# Changing a nanobody's loops against a DUF5615 protein

The target is a DUF5615 domain-containing protein from a Chloroflexota bacterium, possibly just one domain of it: MRFVLDESADARLLPHLNALGHDVTRLGTDYPLGLPDHRVLAVAHEEYRILITNDTDFGELVFHHRQPHSGVILFRLGSYVPLPIRIARLDDVLHRYSDHLEEFLVVTLQRIRVRGAPLR

The starting binder is a nanobody: DVQLVESGGGLVQPGGSLRLSCAASGDISGFSTMGWYRQAPGKQRELVATIHSDIFENYADSVKGRFTISRDNAKNTVYLQMNSLRPEDTAVYYCNAIRYLRGFGKYDYWGQGTLVTVSS

Modelled complex:
Amino acid sequence: MRFVLDESADARLLPHLNALGHDVTRLGTDYPLGLPDHRVLAVAHEEYRILITNDTDFGELVFHHRQPHSGVILFRLGSYVPLPIRIARLDDVLHRYSDHLEEFLVVTLQRIRVRGAPLR
Amino acid sequence: DVQLVESGGGLVQPGGSLRLSCAASGDISGFSTMGWYRQAPGKQRELVATIHSDIFENYADSVKGRFTISRDNAKNTVYLQMNSLRPEDTAVYYCNAIRYLRGFGKYDYWGQGTLVTVSS
């Protein structure tokens, strides 16, 4: 699969995804720093990448402004969650929600939720 | 299939300007990223500038403020305007185009190169 990490995401998730055989890009390495969120989402969609972010502003872009995307994983874990737990939650998403990866997923310590899921 | 043909290279004095063109033998609107790379004698090929649809442009630090990439979809052409040229800019310049396909990898296309020589 293809992923992109924005500036808010834990950069240490990148080597984990690479080790699983995924194609992963990151703001500041593969793209300029300081891109507005609407441009981050646009380049992710252009390249068919799932966006991994901690930034809740992407919810407004997707649901209020109806901006197209190829999947968003929004982590809402908190500032001091250790890397092994972040990795475990990411692995849970990829394993248990494989059929929803093009949707908007919200990940907390307790649950994984498909936000604004199309119903019909 | 896509072919890329560069033109506009030549000999120029330091401080001078050149404009490179990359003409594509197909509709470039389907390519998400187009760009210019360069290779000096004995060096590895390096990124100069990329243009990502109408989303953003990316530049190597060594050319920021001096070079401008642009794209004309109607003419199937990408340009590199090079101002304030330095002897260090002497290289063969290659055009590159990238197409991402859903469910498949990315596909790179390269031109044959055009020589730029900046006399010291």
């Amino acid at each position: 699969m293809r992923f992109v990490l924005d500036e808010s995401a834990d950069a240490r998730l990148l080597p984990h995804l690479n080790a699983l055989g995924h194609d992963v890009t990151r703001l500041g390495t593969d793209y300029p720093l300081g891109l507005p969120d609407h441009r981050v989402l646009a380049v992710a969609h252009e390249e068919y990448r799932i966006l991994i972010t901690n930034d809740t502003d992407f919810g407004e872009l997707v649901f209020h402004h109806r901006q197209p995307h190829s999947g968003v994983i929004l982590f809402r874990l908190g500032s001091y969650v250790p890397l092994p737990i972040r990795i475990a939650r990411l692995d849970d998403v990829l394993h248990r929600y494989s059929d929803h990866l093009e949707e908007f997923l919200v990940v907390t310590l307790q649950r994984i939720r498909v936000r604004g899921a199309p119903l019909r | 299939d896509v072919q890329l043909v560069e033109s506009g290279g030549g000999l120029v004095q330091p401080g001078g300007s050149l404009r490179l063109s990359c003409a594509a033998s197909g509709d470039i609107s389907g390519f998400s990223t187009m760009g210019w790379y360069r290779q000096a004698p004995g060096k590895q090929r390096e990124l100069v500038a990329t243009i990502h649809s109408d989303i953003f442009e990316n530049y190597a630090d060594s050319v920021k403020g001096r070079f401008t990439i642009s794209r004309d979809n109607a003419k199937n052409t990408v340009y590199l305007q090079m101002n304030s040229l330095r002897p260090e800019d002497t290289a063969v310049y290659y055009c590159n185009a990238i197409r991402y396909l859903r469910g498949f990898g990315k596909y790179d296309y390269w031109g044959q190169g055009t020589l730029v020589t900046v006399s010291s």

The site combines a helical face of the target (R39, A42, V43, E46, E47), a loop carrying Y31 and P32, and a patch around R2, Y48 and E102. The nanobody reaches it with three loops, CDR1 to CDR3. Numbering is sequential along each chain, not an antibody scheme.

All structures and binding effects here come from computation, not experiment. Each trial changes the current lead, the best binder design so far.

## Trial 1: S32N and N58F

S32 in CDR1 rests against target E46, and N58 in CDR2 against target P32. What do an amide and an aromatic ring do in their places?

Result: The variant is a better predicted binder and becomes the current lead. N32 hydrogen-bonds to the backbone of target E46, while F58 lies along target T29, D30, Y31 and P32. The broad ring probably buries more surface, though either change could explain the gain.

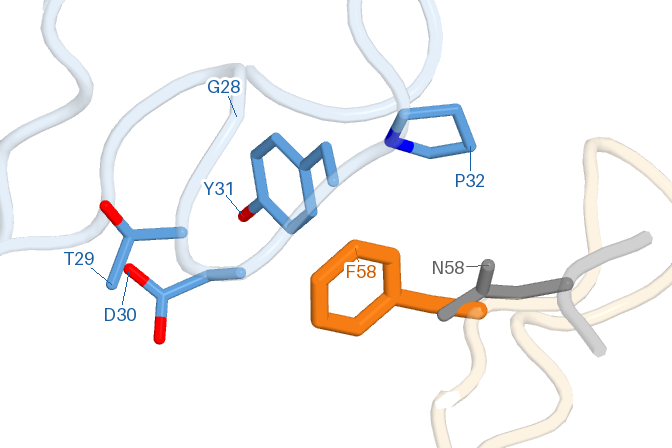
N58F beside target G28 to P32, with the old side chain gray, the new one orange and target residues blue. These views use one predicted model apiece and draw its polar contacts as dashes; the discussion ignores those that don't recur across predictions.

## Trial 2: N32S, F58N and F104L

N32 bonds to target E46, and F58 covers the target's P32 loop. F104 in CDR3 touches target M1 and bonds through its backbone to target R2. What if the first two revert and F104 becomes leucine?

Result: The predicted effect is negative. S32 makes no hydrogen bond, N58 only grazes the loop, and L104 has no lasting contact. Binder H52 also loses its bond to target E47, so the cost may be spread across the interface.

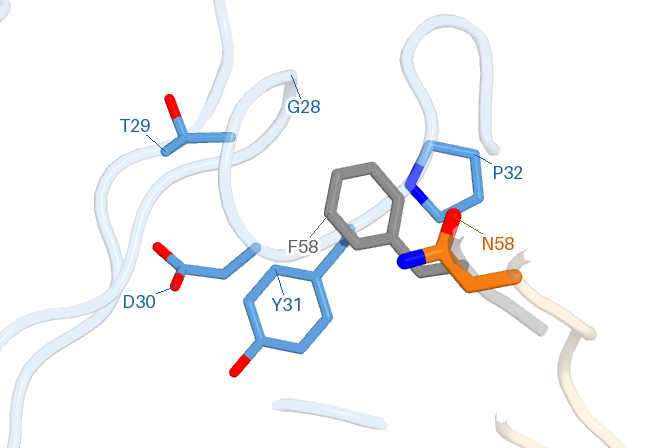
F58N beside target G28 to P32.

## Trial 3: N32D, L101I and G103Q

N32 bonds to the backbone of target E46, while the backbones of L101 and G103 bond to target R2. How do an acid, a differently branched chain and a glutamine fare?

Result: The changes are predicted to be very harmful, leaving no reliable model of the complex. Aspartate cannot donate asparagine's hydrogen bond and may repel target E46, but its role is not isolated.

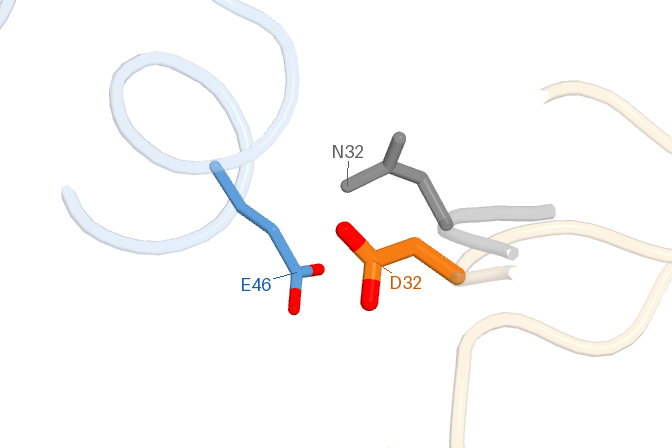
N32D near target E46, overlaid on the earlier design's pose.

## Trial 4: N32R, F58L and Y100H

N32 meets target E46, F58 the target's P32 loop, and Y100 target R2, E47 and Y48. What happens when the first grows and both aromatics shrink?

Result: This design is expected to be a much weaker binder, and its placement is uncertain. Lost aromatic surface is one plausible cause.

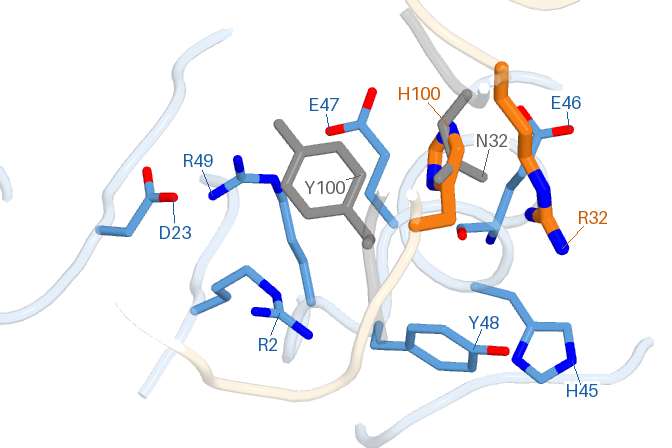
Y100H and N32R near target R2 and H45 to R49, overlaid on the earlier pose.

## Trial 5: F58Y and L101I

F58 spans target T29 to P32, and L101 offers its backbone to target R2. Do an added hydroxyl and a shifted branch matter?

Result: The pair is predicted to destabilize the complex greatly, and no dependable binding geometry emerges. The hydroxyl may be hard to bury, or isoleucine, also present in trial 3, may distort CDR3.

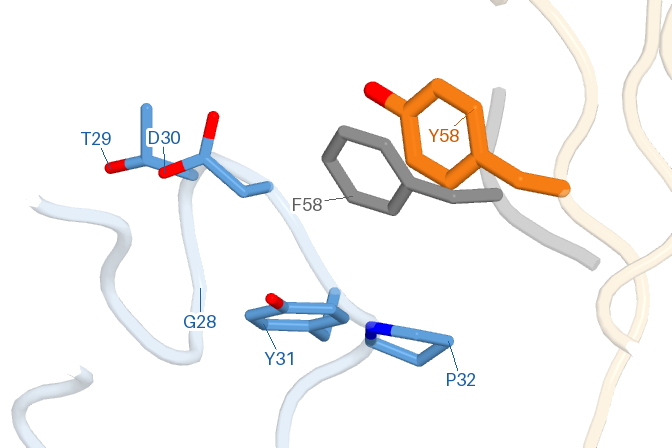
F58Y beside target G28 to P32.

## Trial 6: T33I, Y100S and G103R

T33 brushes target E47, Y100 lies against target R2, E47 and Y48, and the G103 backbone bonds to that same arginine. What comes of redistributing their bulk?

Result: The predicted effect is strongly negative, with no trustworthy structure to inspect. Serine gives up the ring's surface, and arginine may be repelled by target R2.

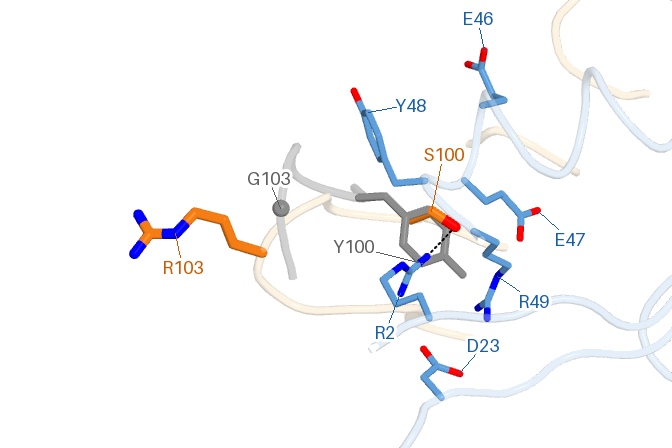
Y100S and G103R near target R2, D23 and E46 to R49.

## Trial 7: F56L and F58L

F56 nestles among target Y31, P32, L35 and V43, while F58 covers target T29 to P32. Can leucines stand in for both rings?

Result: This is a far poorer predicted binder, without a clear docking position. Leucine is still hydrophobic, so shape or reach may be what is missing.

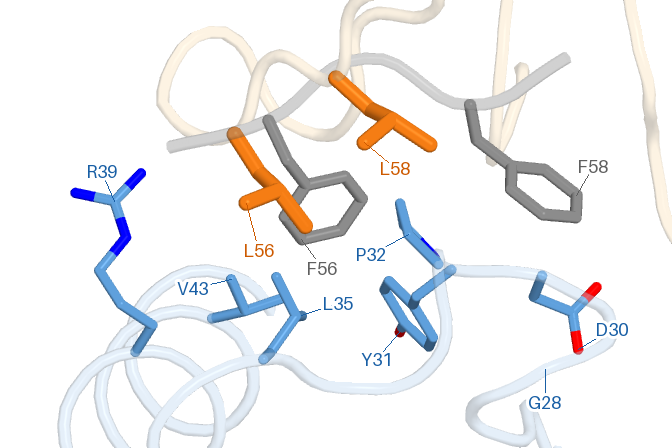
F56L and F58L near target Y31, P32, L35 and V43.

## Trial 8: H52I and L101M

H52 touches target Y31 and hydrogen-bonds to target E47; the L101 backbone bonds to target R2. How do isoleucine and methionine compare?

Result: Together they are predicted to be very harmful, and the interface cannot be reliably modelled. Isoleucine's side chain cannot hydrogen-bond to the glutamate, which may contribute.

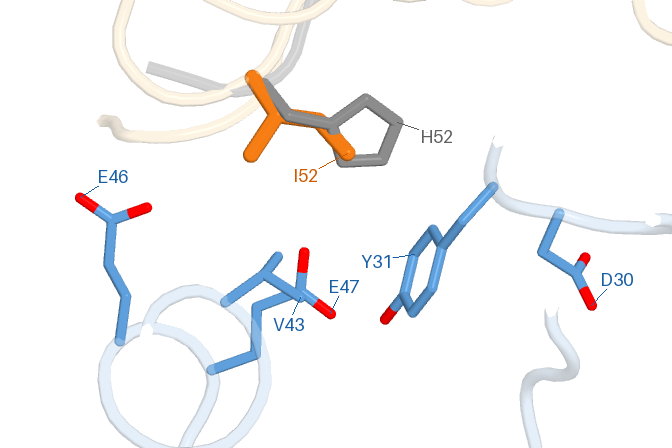
H52I near target Y31, V43 and E47, overlaid on the earlier pose.

## Trial 9: E57L and F58L

E57 only skims target P32, whose loop F58 covers. What do two leucines do here?

Result: A much weaker binder is expected, with no settled orientation. All three variants carrying F58L fare badly, suggesting that the ring matters, although it never changes alone.

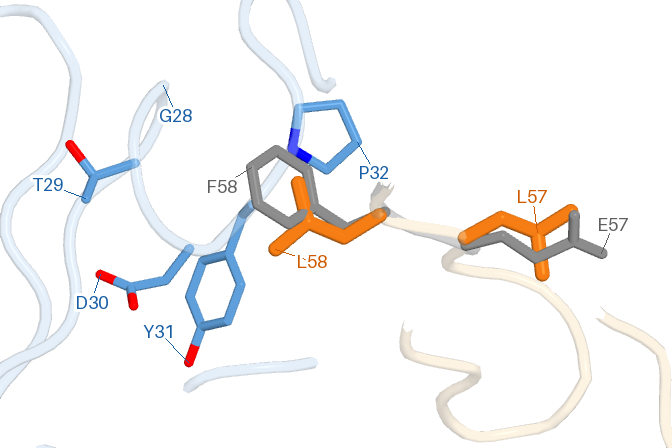
F58L and E57L beside target G28 to P32, overlaid on the earlier pose.

## Trial 10: R99K and F104G

R99 has no persistent target contact. F104 touches target M1 and bonds through its backbone to target R2. What follows from swapping one positive residue for another and removing the ring?

Result: The changes are predicted to stabilize the complex greatly, and both enter the current lead. G104 keeps the backbone bond, and binder N32 gains packing against target E46. These contacts do not explain so large a gain; perhaps glycine lets CDR3 adopt a less strained shape.

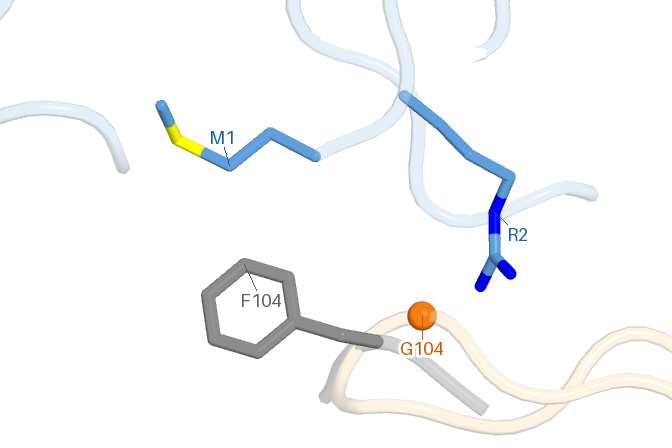
F104G beside target M1 and R2.

## Trial 11: S53Q and F56L

S53 hydrogen-bonds to target E46, and F56 contacts target Y31, P32, L35 and V43. How does CDR2 respond to a longer polar chain and a smaller hydrophobic one?

Result: The variant is a far poorer predicted binder. Its position on the target is too uncertain for contacts to explain why.

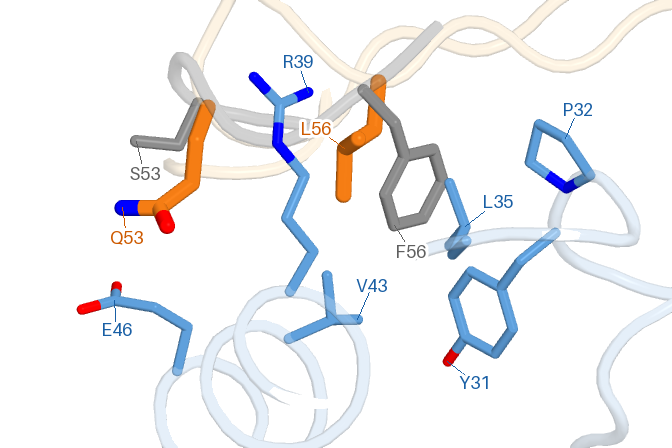
F56L and S53Q near target Y31, P32, L35, V43 and E46.

## Trial 12: T33V, S53Q and F56L

In the current lead, T33 brushes target E47, S53 bonds to target E46, and F56 sits between the target's loop and helix. What if T33V joins the previous pair?

Result: The predicted effect is positive, and all three changes carry forward. Q53 both bonds to and rests against target E46, while L56 keeps only target Y31 and V43. Binder N32 now bonds to the backbone and side chain of target E46, and binder H52 reaches target V43, though G104 loses its bond to target R2.

Only T33V separates this design from trial 11, so it accounts for the rescue. V33 still just brushes target E47, so replacing a hydroxyl with a methyl may act indirectly, by repositioning the loops.

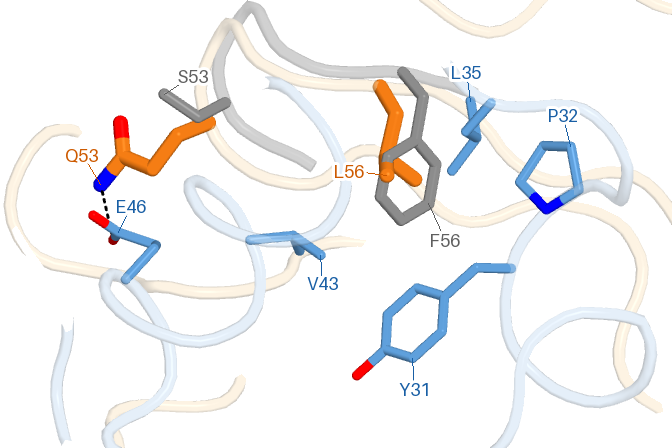
F56L and S53Q beside target Y31, P32, L35, V43 and E46.

## Trial 13: L56F, R102K and G104A

L56 touches target Y31 and V43, and G104 grazes target R2. Binder R102 leans on target Y48 and forms a salt bridge with target E102. What do a restored ring, a lysine and an alanine bring?

Result: This combination is expected to be a weaker binder. F56 regains target P32 and L35, but K102 lacks the salt bridge, and N32 loses its bond to the side chain of target E46. Lysine may lack arginine's reach, though the changes cannot be separated.

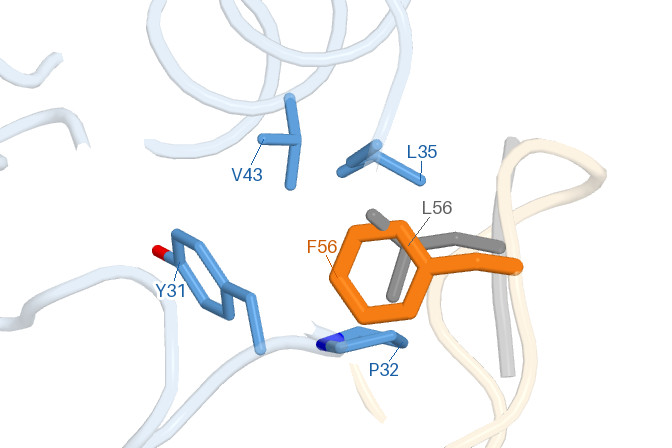
L56F among target Y31, P32, L35 and V43.

## Trial 14: N32Y, I55W and L101E

N32 bonds to target E46, I55 sits on target A42, V43 and E46, and the L101 backbone bonds to target R2. How do two large rings and an acid fare?

Result: They are predicted to destabilize the complex severely, and no convincing arrangement emerges. The rings may crowd the target helix.

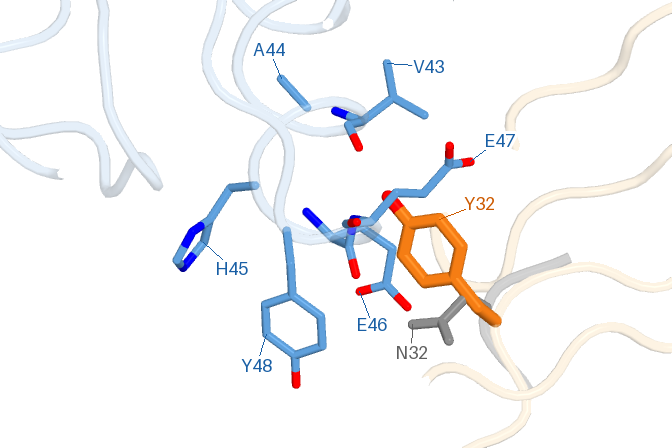
N32Y near target V43 to Y48, overlaid on the earlier pose.

## Trial 15: I55R and G104Y

I55 lies on target A42, V43 and E46, while G104 skims target R2. What happens when both grow?

Result: The predicted effect is strongly negative, with the binding geometry unresolved. Arginine may suit the partly hydrophobic patch poorly, and tyrosine may remove useful flexibility from CDR3.

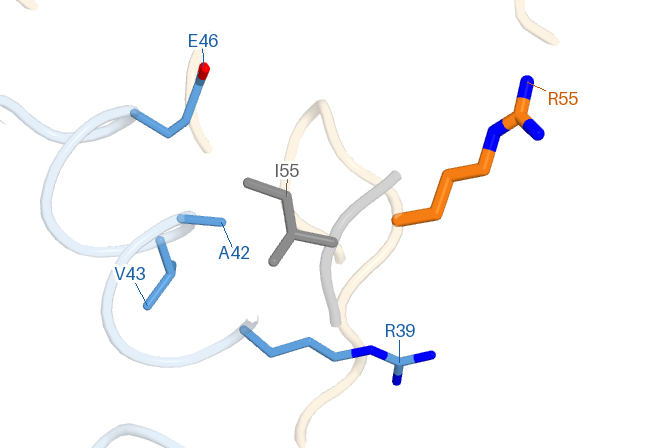
I55R near target R39, A42, V43 and E46, overlaid on the earlier pose.

## Trial 16: N32H, Q53N and Y100T

N32 and Q53 both bond to target E46. Y100 contacts target R2 and E47 and bonds to target R49. Can other polar residues fill these roles?

Result: This is a much poorer predicted binder that cannot be placed reliably. Side-chain length and shape probably matter as well as polarity.

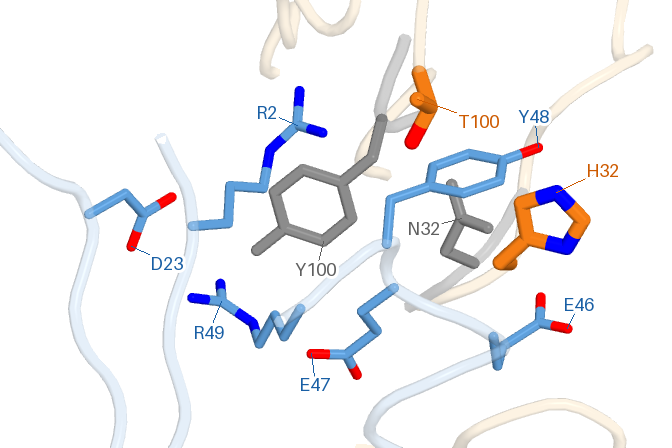
Y100T and N32H near target R2 and E46 to R49, overlaid on the earlier pose.

## Trial 17: G30R, L101Y and Y107D

G30 and Y107 make no lasting target contact, and L101 bonds through its backbone to target R2. What do two charges and a tyrosine do?

Result: The changes are predicted to be helpful and join the current lead. Y101 keeps the backbone bond, binder L56 gains target P32, and binder Q53 loses its hydrogen bond to target E46. The contacts offer no clear explanation for the gain.

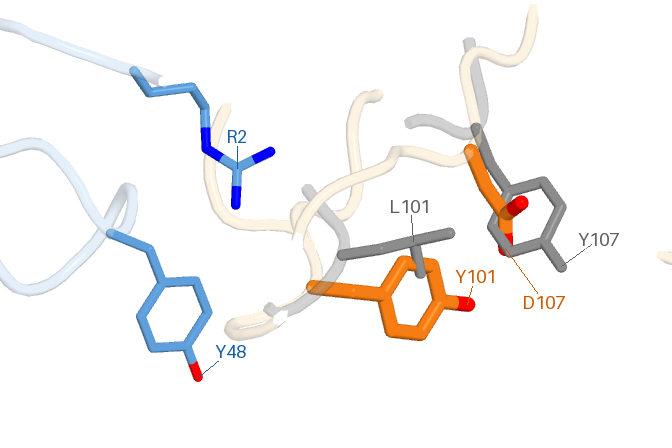
L101Y and Y107D with target R2 and Y48.

## The resulting design

The best design comes from trial 17 and is a far better predicted binder than the start, with a confidently modelled interface. It carries G30R, S32N, T33V, S53Q, F56L, N58F, R99K, L101Y, F104G and Y107D.

Its sequence is: DVQLVESGGGLVQPGGSLRLSCAASGDISRFNVMGWYRQAPGKQRELVATIHQDILEFYADSVKGRFTISRDNAKNTVYLQMNSLRPEDTAVYYCNAIKYYRGGGKDDYWGQGTLVTVSS

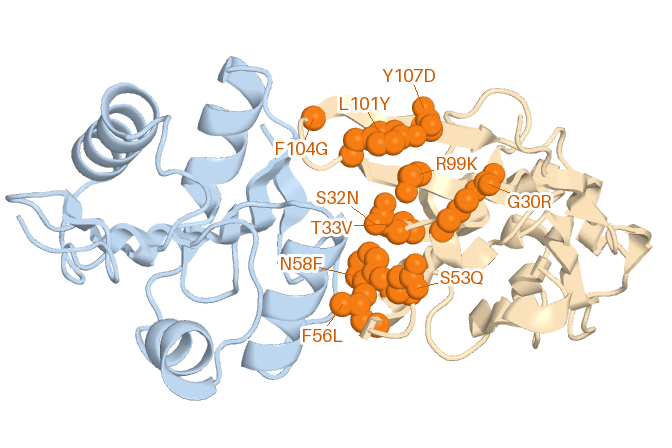
The final complex, with the target pale blue, the binder pale orange and side chains that differ from the start as orange spheres.

## What this target wants

Against the target's P32 loop and neighboring helix, the predictions favor hydrophobic binder side chains: phenylalanine at 58, isoleucine at 55 and, when valine occupies 33, leucine at 56. Target E46 and E47 call for hydrogen-bond donors, supplied by binder N32 and H52.

In CDR3, they favor tyrosine at 100, arginine at 102 for its salt bridge, glycine at 104, and a backbone able to bond to target R2.

Designs predicted to bind less well replace binder F58, Y100 or G103, remove the donor at 52, or put charge or bulk at 32 or 55. Because these changes come in groups, treat them as cautions: a single supporting change such as T33V can reverse a prediction.